The site on this DUF4286 domain-containing protein from Bacteroidota poses a problem of mixed chemistry. Its β-strands expose hydrophobic side chains and backbone groups that can form hydrogen bonds, with charged and polar residues close by. A binder has to cover the nonpolar surface without leaving those polar groups buried and unpaired. All structures and binding effects described here are predicted by computation rather than measured.

Target sequence: MIIYNVTVKVESDIADEWVSWMKKEHMPDLMTTGLFTDSRLCRLLEQDELEGRTYVAQYFCNSIDDYNRYISDHAQGMRDKGFARFGNKFIAFRTIMEIE

Starting minibinder, 69 residues: NNGGKERVEFSVFYAADTLAELLRAIRFAVKIYLVNFRGDSRKYVVKNSDFTYTYDPKTGEAIVIFYAN

A model of the two together, with the target as the first chain:
Amino acid sequence: MIIYNVTVKVESDIADEWVSWMKKEHMPDLMTTGLFTDSRLCRLLEQDELEGRTYVAQYFCNSIDDYNRYISDHAQGMRDKGFARFGNKFIAFRTIMEIE
Amino acid sequence: NNGGKERVEFSVFYAADTLAELLRAIRFAVKIYLVNFRGDSRKYVVKNSDFTYTYDPKTGEAIVIFYAN
């Protein structure tokens, strides 16, 4: 089981809108690719929030092949939607993890 | 072997308008990674000299390389 883990720092003035968009539109769009079996969104606690809130979106894959297909076929299109909607008001990075 | 330090390479996604904004975004991402994935001190200060990067403004992707203990 692979976890596609996306950490996002979001400016406070758009954070509530970003969470709503994630839950109602963006995360469902990723699930619709058929490459992920589950997803969740968490707020990362114990962080300095002076310049924004930090969230973690996790997407669960059955295999590294499914993750690689997502990156190859879908990831840029999904990022473009976020950039179009929220511009430079968020910073994201990804980490890939395997459940032991 | 890199002298006992682990080479970390990861992607940071940010729609940067300026170099200064891009570098600040990278410092934030590296800091969050070091504190939350490597257990480093929350007082740790990431400097621009701590990493190298390439940035593609068409995709908003910075590929960032740094070394962690």

The starting binder meets the target mainly through its first strand and first helix, which together surround the target's Ile91 and Phe93. Each step applies one or two mutations to the best design so far.

## Step 1: Phe13Gln/Ala25Val

With Phe13Gln/Ala25Val, predicted binding deteriorates sharply versus the starting design. The binder's Phe13, in the strand, lies against target Arg79, Ala92 and Arg94 and shares a backbone hydrogen bond with Ala92, while its Ala25, in the helix, touches target Ile91. The variant cannot be placed reliably on the target. Either the lost ring or the bulkier, β-branched valine could be responsible, and neither mutation is kept.

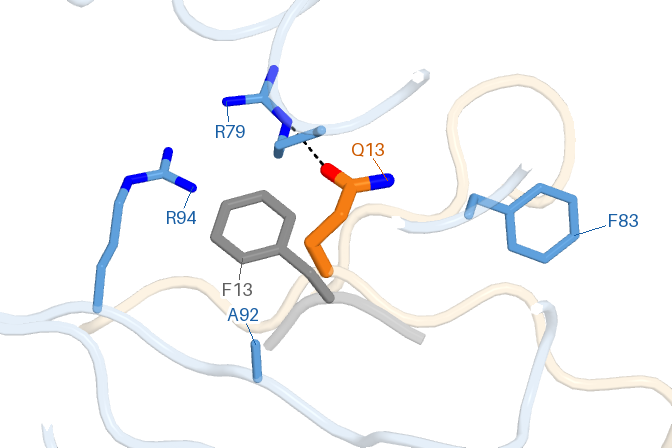
Phe13Gln near target Arg79, Phe83, Ala92 and Arg94, with the old side chain gray, the new one orange and target residues blue. Dashes in these pictures mark polar contacts in a single prediction; the text goes by what most predictions agree on, which may be fewer bonds.

## Step 2: Ala29Gly

Computationally, the binder carrying Ala29Gly binds far less favorably than the starting design. The methyl group of Ala29 points from the binder's helix onto target Phe93, and without it no dependable complex emerges. Glycine also makes the backbone more flexible, so the cost may come from a less stable helix as well as lost packing. Alanine stays.

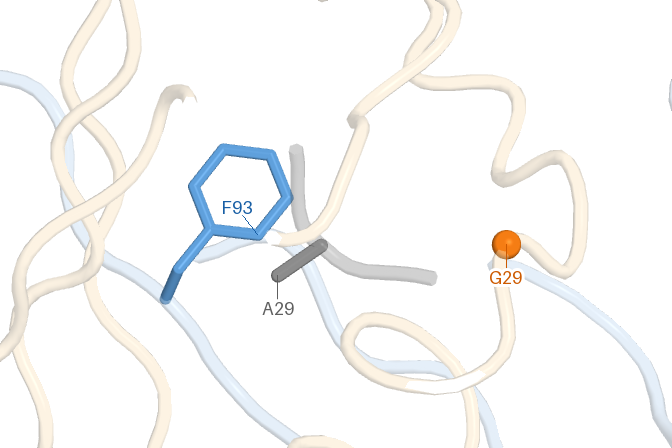
Ala29Gly beside target Phe93, with the variant superimposed on the earlier design's pose.

## Step 3: Tyr33Trp

Under Tyr33Trp, predicted binding to the target is worse. Tyrosine at this helix position spans target Phe93 and Thr95, whereas tryptophan reaches only Phe93. The larger ring system presumably fits the space between them less well, and tyrosine is retained.

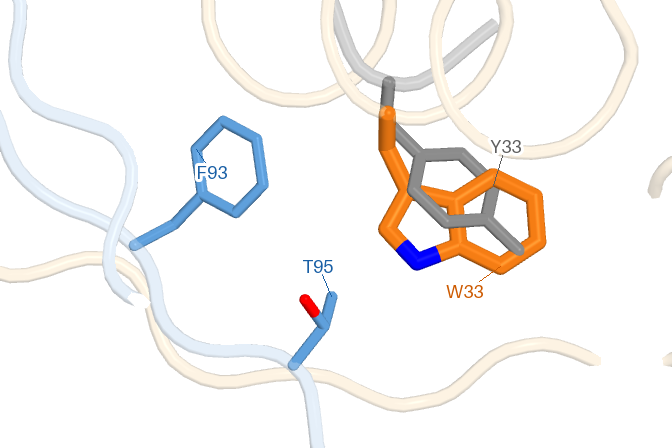
Tyr33Trp with target Phe93 and Thr95.

## Step 4: Phe37Gln

Predicted affinity for the Phe37Gln variant goes down. Phe37, a turn farther along the binder's helix, also covers target Phe93 and Thr95, but the glutamine finds no lasting partner in this variant. Loss of nonpolar contact is the likely cost, and the starting design remains the best so far.

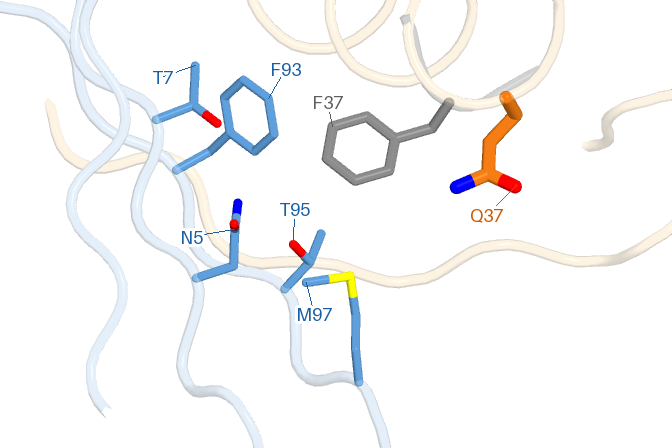
Phe37Gln near target Asn5, Thr7, Phe93, Thr95 and Met97.

## Step 5: Phe10Leu

With Phe10Leu, modelled binding improves over the starting design. Both side chains reach from the binder's strand to target Phe93, but with leucine the neighboring Ser11 gains packing against target Arg94. A smaller hydrophobic residue may let the strand settle more closely while still covering the target's ring. Leu10 is carried forward.

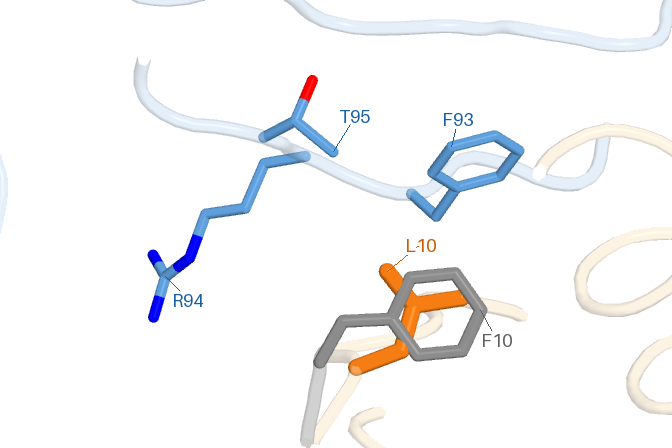
Phe10Leu beside target Phe93, Arg94 and Thr95.

## Step 6: Ala15Leu

The binder carrying Ala15Leu is computed to bind much less favorably than the best design so far. Ala15 sits in the loop after the binder's strand and touches target Phe83. The leucine variant has no credible bound arrangement, so contacts cannot explain the result, though its branched shape may be awkward in this loop. The mutation is dropped.

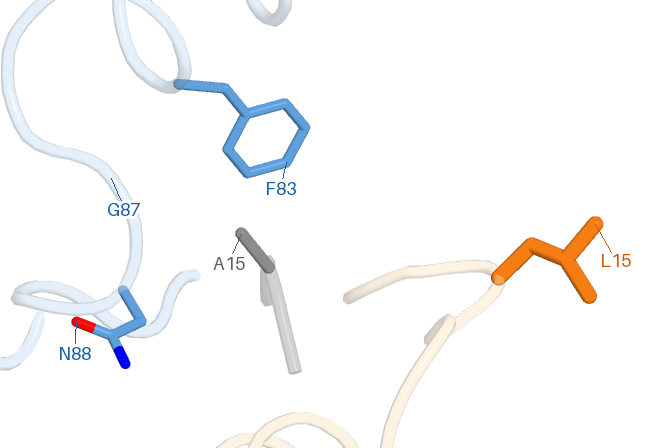
Ala15Leu, overlaid on the earlier design's pose, near target Phe83, Gly87 and Asn88.

## Step 7: Phe13Tyr/Phe37Gln

Under Phe13Tyr/Phe37Gln, predicted binding is essentially unaffected. The binder's Tyr13 preserves the contacts of phenylalanine and adds hydrogen bonds to target Arg79 and Arg94. Its Gln37 gives up target Phe93 but touches and hydrogen-bonds to Thr95. Since Phe37Gln alone is unfavorable in step 4, the new polar contacts may offset the lost ring, although position 10 also differs between the two comparisons. Neither mutation is adopted.

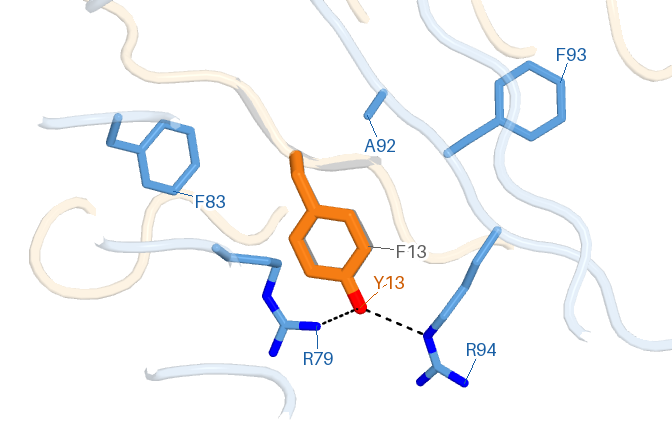
Phe13Tyr among target Arg79, Phe83, Ala92, Phe93 and Arg94.

## Step 8: Tyr33Ile

Predicted affinity for the Tyr33Ile variant falls steeply. Isoleucine still touches target Phe93 but not Thr95, and the effects spread along the helix. The binder's Asn36 loses its hydrogen bond to target Gln47, and its Phe37 leaves Phe93 and Thr95, while its Phe28 gains contact with Phe93. This pattern suggests that the shorter, β-branched residue changes how the helix sits. Tyr33 stays.

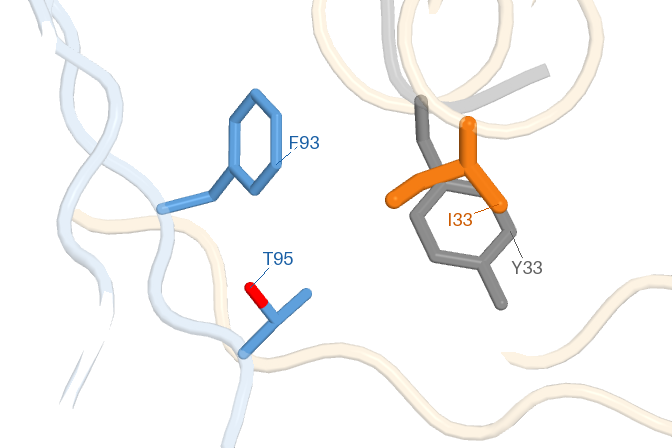
Tyr33Ile with target Phe93 and Thr95.

## Step 9: Asn36Met

With Asn36Met, computed binding deteriorates greatly versus the best design so far. The amide of Asn36, on the binder's helix, hydrogen-bonds to Gln47 in a target loop. Methionine cannot reproduce that pairing and makes no persistent contact. A backbone hydrogen bond between binder Thr59 and target Gln76 also disappears, which suggests a wider shift of the binder. Asparagine is retained.

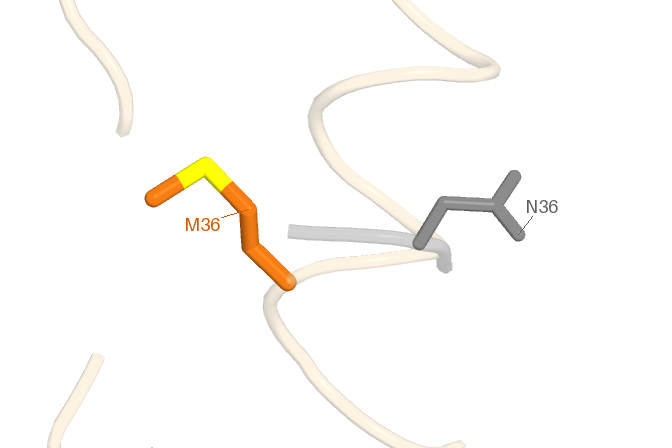
Asn36Met, with the old binder superimposed on the new pose and no target residue near enough to draw.

## Step 10: Leu10Ile/Ala25Asn

Computationally, the binder carrying Leu10Ile/Ala25Asn binds far less favorably than the best design so far. Ile10 still meets target Phe93, and Asn25 still meets target Ile91. Elsewhere, binder Tyr14 loses contact with target Asn88, and binder Thr59 loses its backbone hydrogen bond to Gln76. A polar amide against Ile91 could be costly, as could the altered branching at position 10, but the effects cannot be separated. Both mutations are discarded.

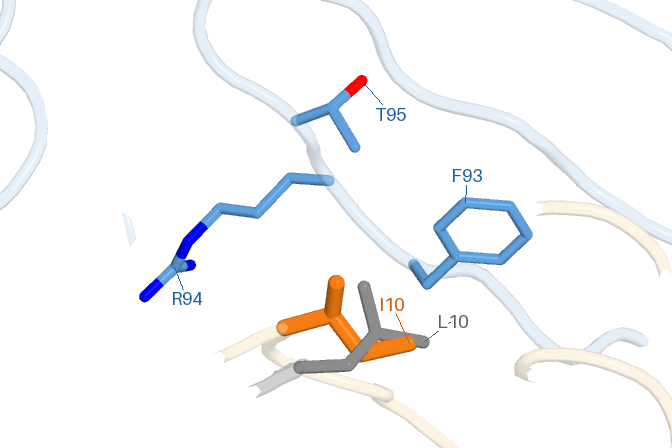
Leu10Ile beside target Phe93, Arg94 and Thr95.

## Step 11: Ser11Ala/Tyr33Gly

Under Ser11Ala/Tyr33Gly, predicted binding is much worse. In the best design so far, Ser11 touches target Arg94 and pairs with its backbone, while Tyr33 covers target Phe93 and Thr95. The variant yields no trustworthy complex. Alanine can still form backbone hydrogen bonds, so glycine in the helix is the likelier cause, consistent with steps 3 and 8, though it is not tested alone. Neither change is kept.

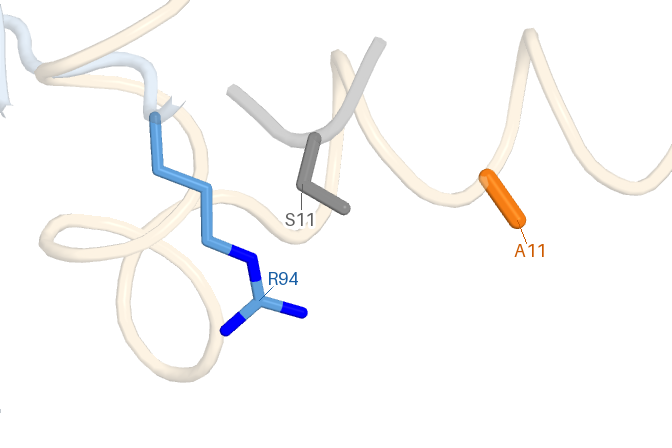
Ser11Ala beside target Arg94, with the variant placed on the earlier design's pose.

## Step 12: Leu19Lys/Phe28Ile

Predicted affinity for the Leu19Lys/Phe28Ile variant goes up. Both positions lie in the binder's helix, but residue 19 has no sustained contact with the target in either form. Phe28 rests against target Lys9, whereas Ile28 meets Ile91, an aliphatic partner like itself. The binder's Ile32 now reaches target Lys9 and its Asn36 reaches Leu44. In exchange, its Asp17 loses a hydrogen bond to target Asn88 and its Ala29 eases off Phe93.

Repacking around Ile28 plausibly explains the gain, although lysine may also help by making a position outside the interface more polar. Both mutations are carried forward.

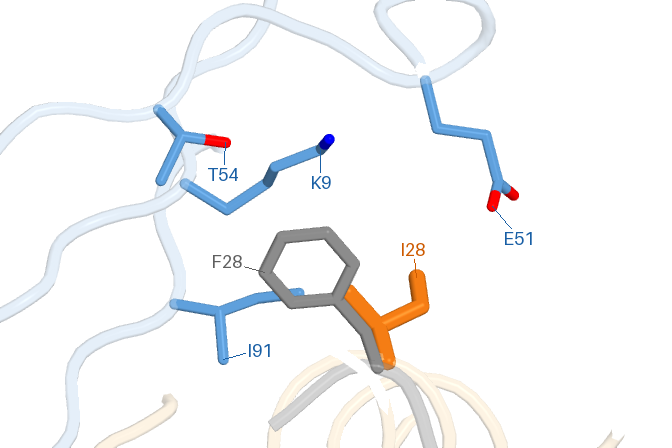
Phe28Ile among target Lys9, Glu51, Thr54 and Ile91.

## Step 13: Ala15Met

With Ala15Met, modelled binding holds steady versus the new best design so far. Methionine touches target Phe83 as alanine does. Size alone is therefore unlikely to explain the leucine result in step 6. A flexible, unbranched chain may fit this loop more easily, though the binder also differs at positions 19 and 28. Ala15 stays.

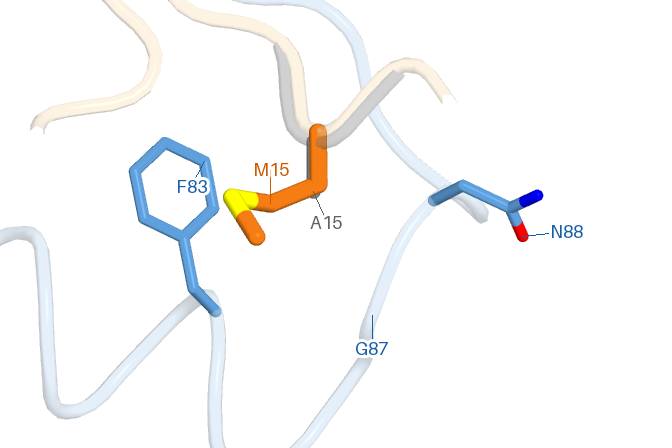
Ala15Met near target Phe83, Gly87 and Asn88.

## Step 14: Phe13Asn

The binder carrying Phe13Asn is computed to bind comparably to the best design so far. Asparagine keeps the contact with target Arg79 and the backbone hydrogen bond to Ala92, but no longer packs against Ala92 or Arg94, and binder Tyr14 loses target Phe90. Backbone pairing may thus matter more here than the ring. That turns suspicion toward Ala25Val in step 1, without proving it responsible. Phe13 is retained.

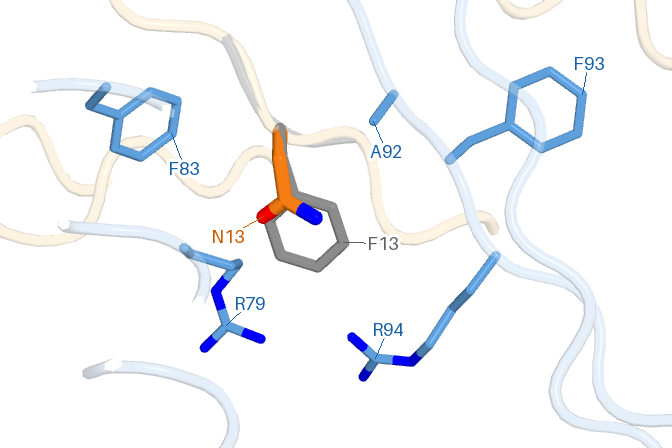
Phe13Asn among target Arg79, Phe83, Ala92, Phe93 and Arg94.

## Step 15: Ala15Ser/Ile32Leu

Under Ala15Ser/Ile32Leu, predicted binding is about the same. Serine maintains the loop's contact with target Phe83. In the binder's helix, Leu32 keeps target Lys9 and Phe93 and also reaches Thr54. These conservative changes appear to be tolerated together, but the added contact brings no net benefit, and neither is adopted.

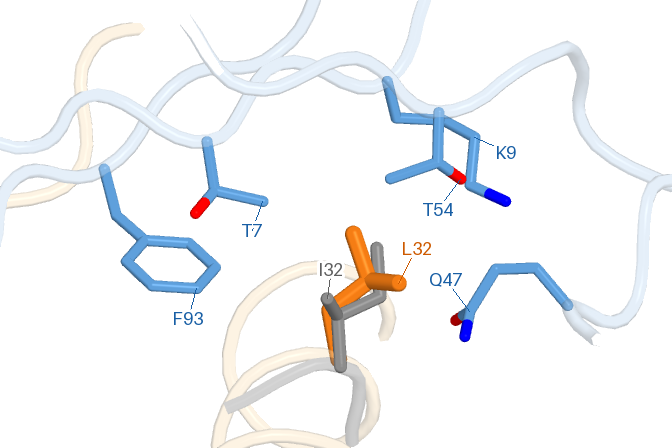
Ile32Leu among target Thr7, Lys9, Gln47, Thr54 and Phe93.

## Step 16: Asp17Arg

Predicted affinity for the Asp17Arg variant stays about level. Either residue in this binder loop only grazes target Asn88, although in the variant the binder's Glu21 gains a hydrogen bond to Asn88. Indifference to a charge reversal suggests a peripheral, largely solvated position. Asp17 stays.

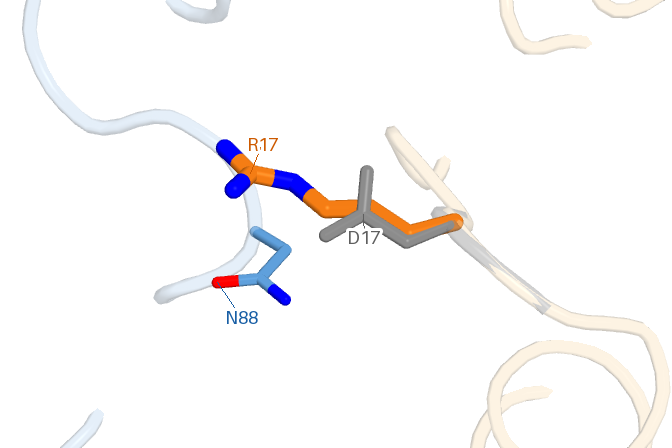
Asp17Arg beside target Asn88.

## Step 17: Ala29Phe

With Ala29Phe, predicted binding deteriorates severely versus the best design so far. The binder's Ala29 now only brushes target Ile91 and Phe93, yet the phenylalanine variant finds no convincing position on the target. Light contact need not mean room for a ring, which probably holds the helix away from the target's strand. Together with step 2, this points to a need for a small, helix-favoring residue, and alanine is kept.

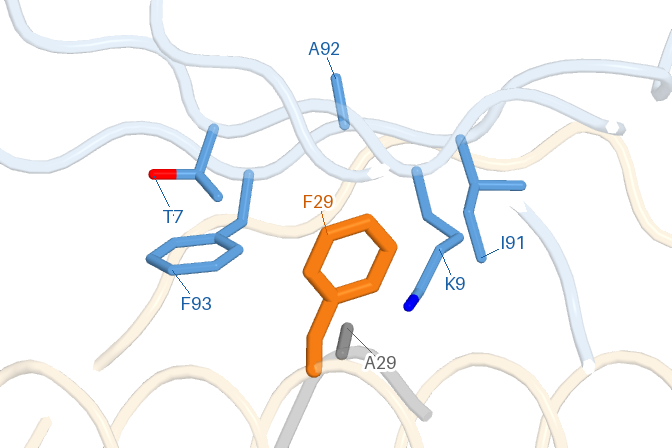
Ala29Phe near target Thr7, Lys9, Ile91, Ala92 and Phe93.

## The resulting design

The best design overall is that of step 12, Phe10Leu/Leu19Lys/Phe28Ile, which is predicted to bind far better than the start and has a confidently modelled interface.

Final sequence: NNGGKERVELSVFYAADTKAELLRAIRIAVKIYLVNFRGDSRKYVVKNSDFTYTYDPKTGEAIVIFYAN

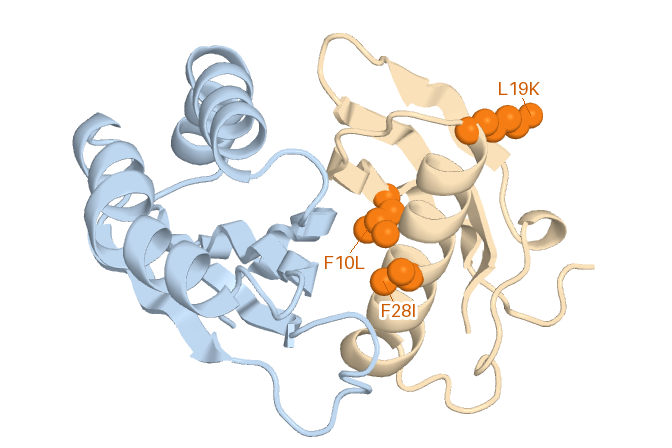
The final complex, with the target pale blue, the binder pale orange and side chains that differ from the start as orange spheres.

The predictions favor a binder that pairs a strand with the target's backbone and lays a helix over target Ile91, Phe93 and Thr95. In the strand, binder Ser11 and Phe13 make backbone hydrogen bonds to target Arg94 and Ala92, and Tyr14 covers target Asn88, Phe90 and Ile91. Leucine is preferred to phenylalanine at position 10, while position 13 also accepts asparagine. Salt bridges from binder Arg24 to target Glu51 and binder Glu61 to target Arg94 appear in the final model, but their value is untested.

Along the binder's helix, the favored pattern is alanine at 25 and 29, aliphatic residues at 28 and 32, tyrosine at 33, asparagine at 36 to pair with target Gln47, and phenylalanine at 37. The evidence for 25, 28 and 32, as for Lys19, comes only from paired mutations. The loop is more permissive, tolerating methionine at 15 and arginine at 17, though leucine at 15 fares badly. Above all, the predictions argue against glycine or a bulky ring at 29, against replacing Tyr33, and against trading the hydrogen bond at 36 for a hydrophobic side chain.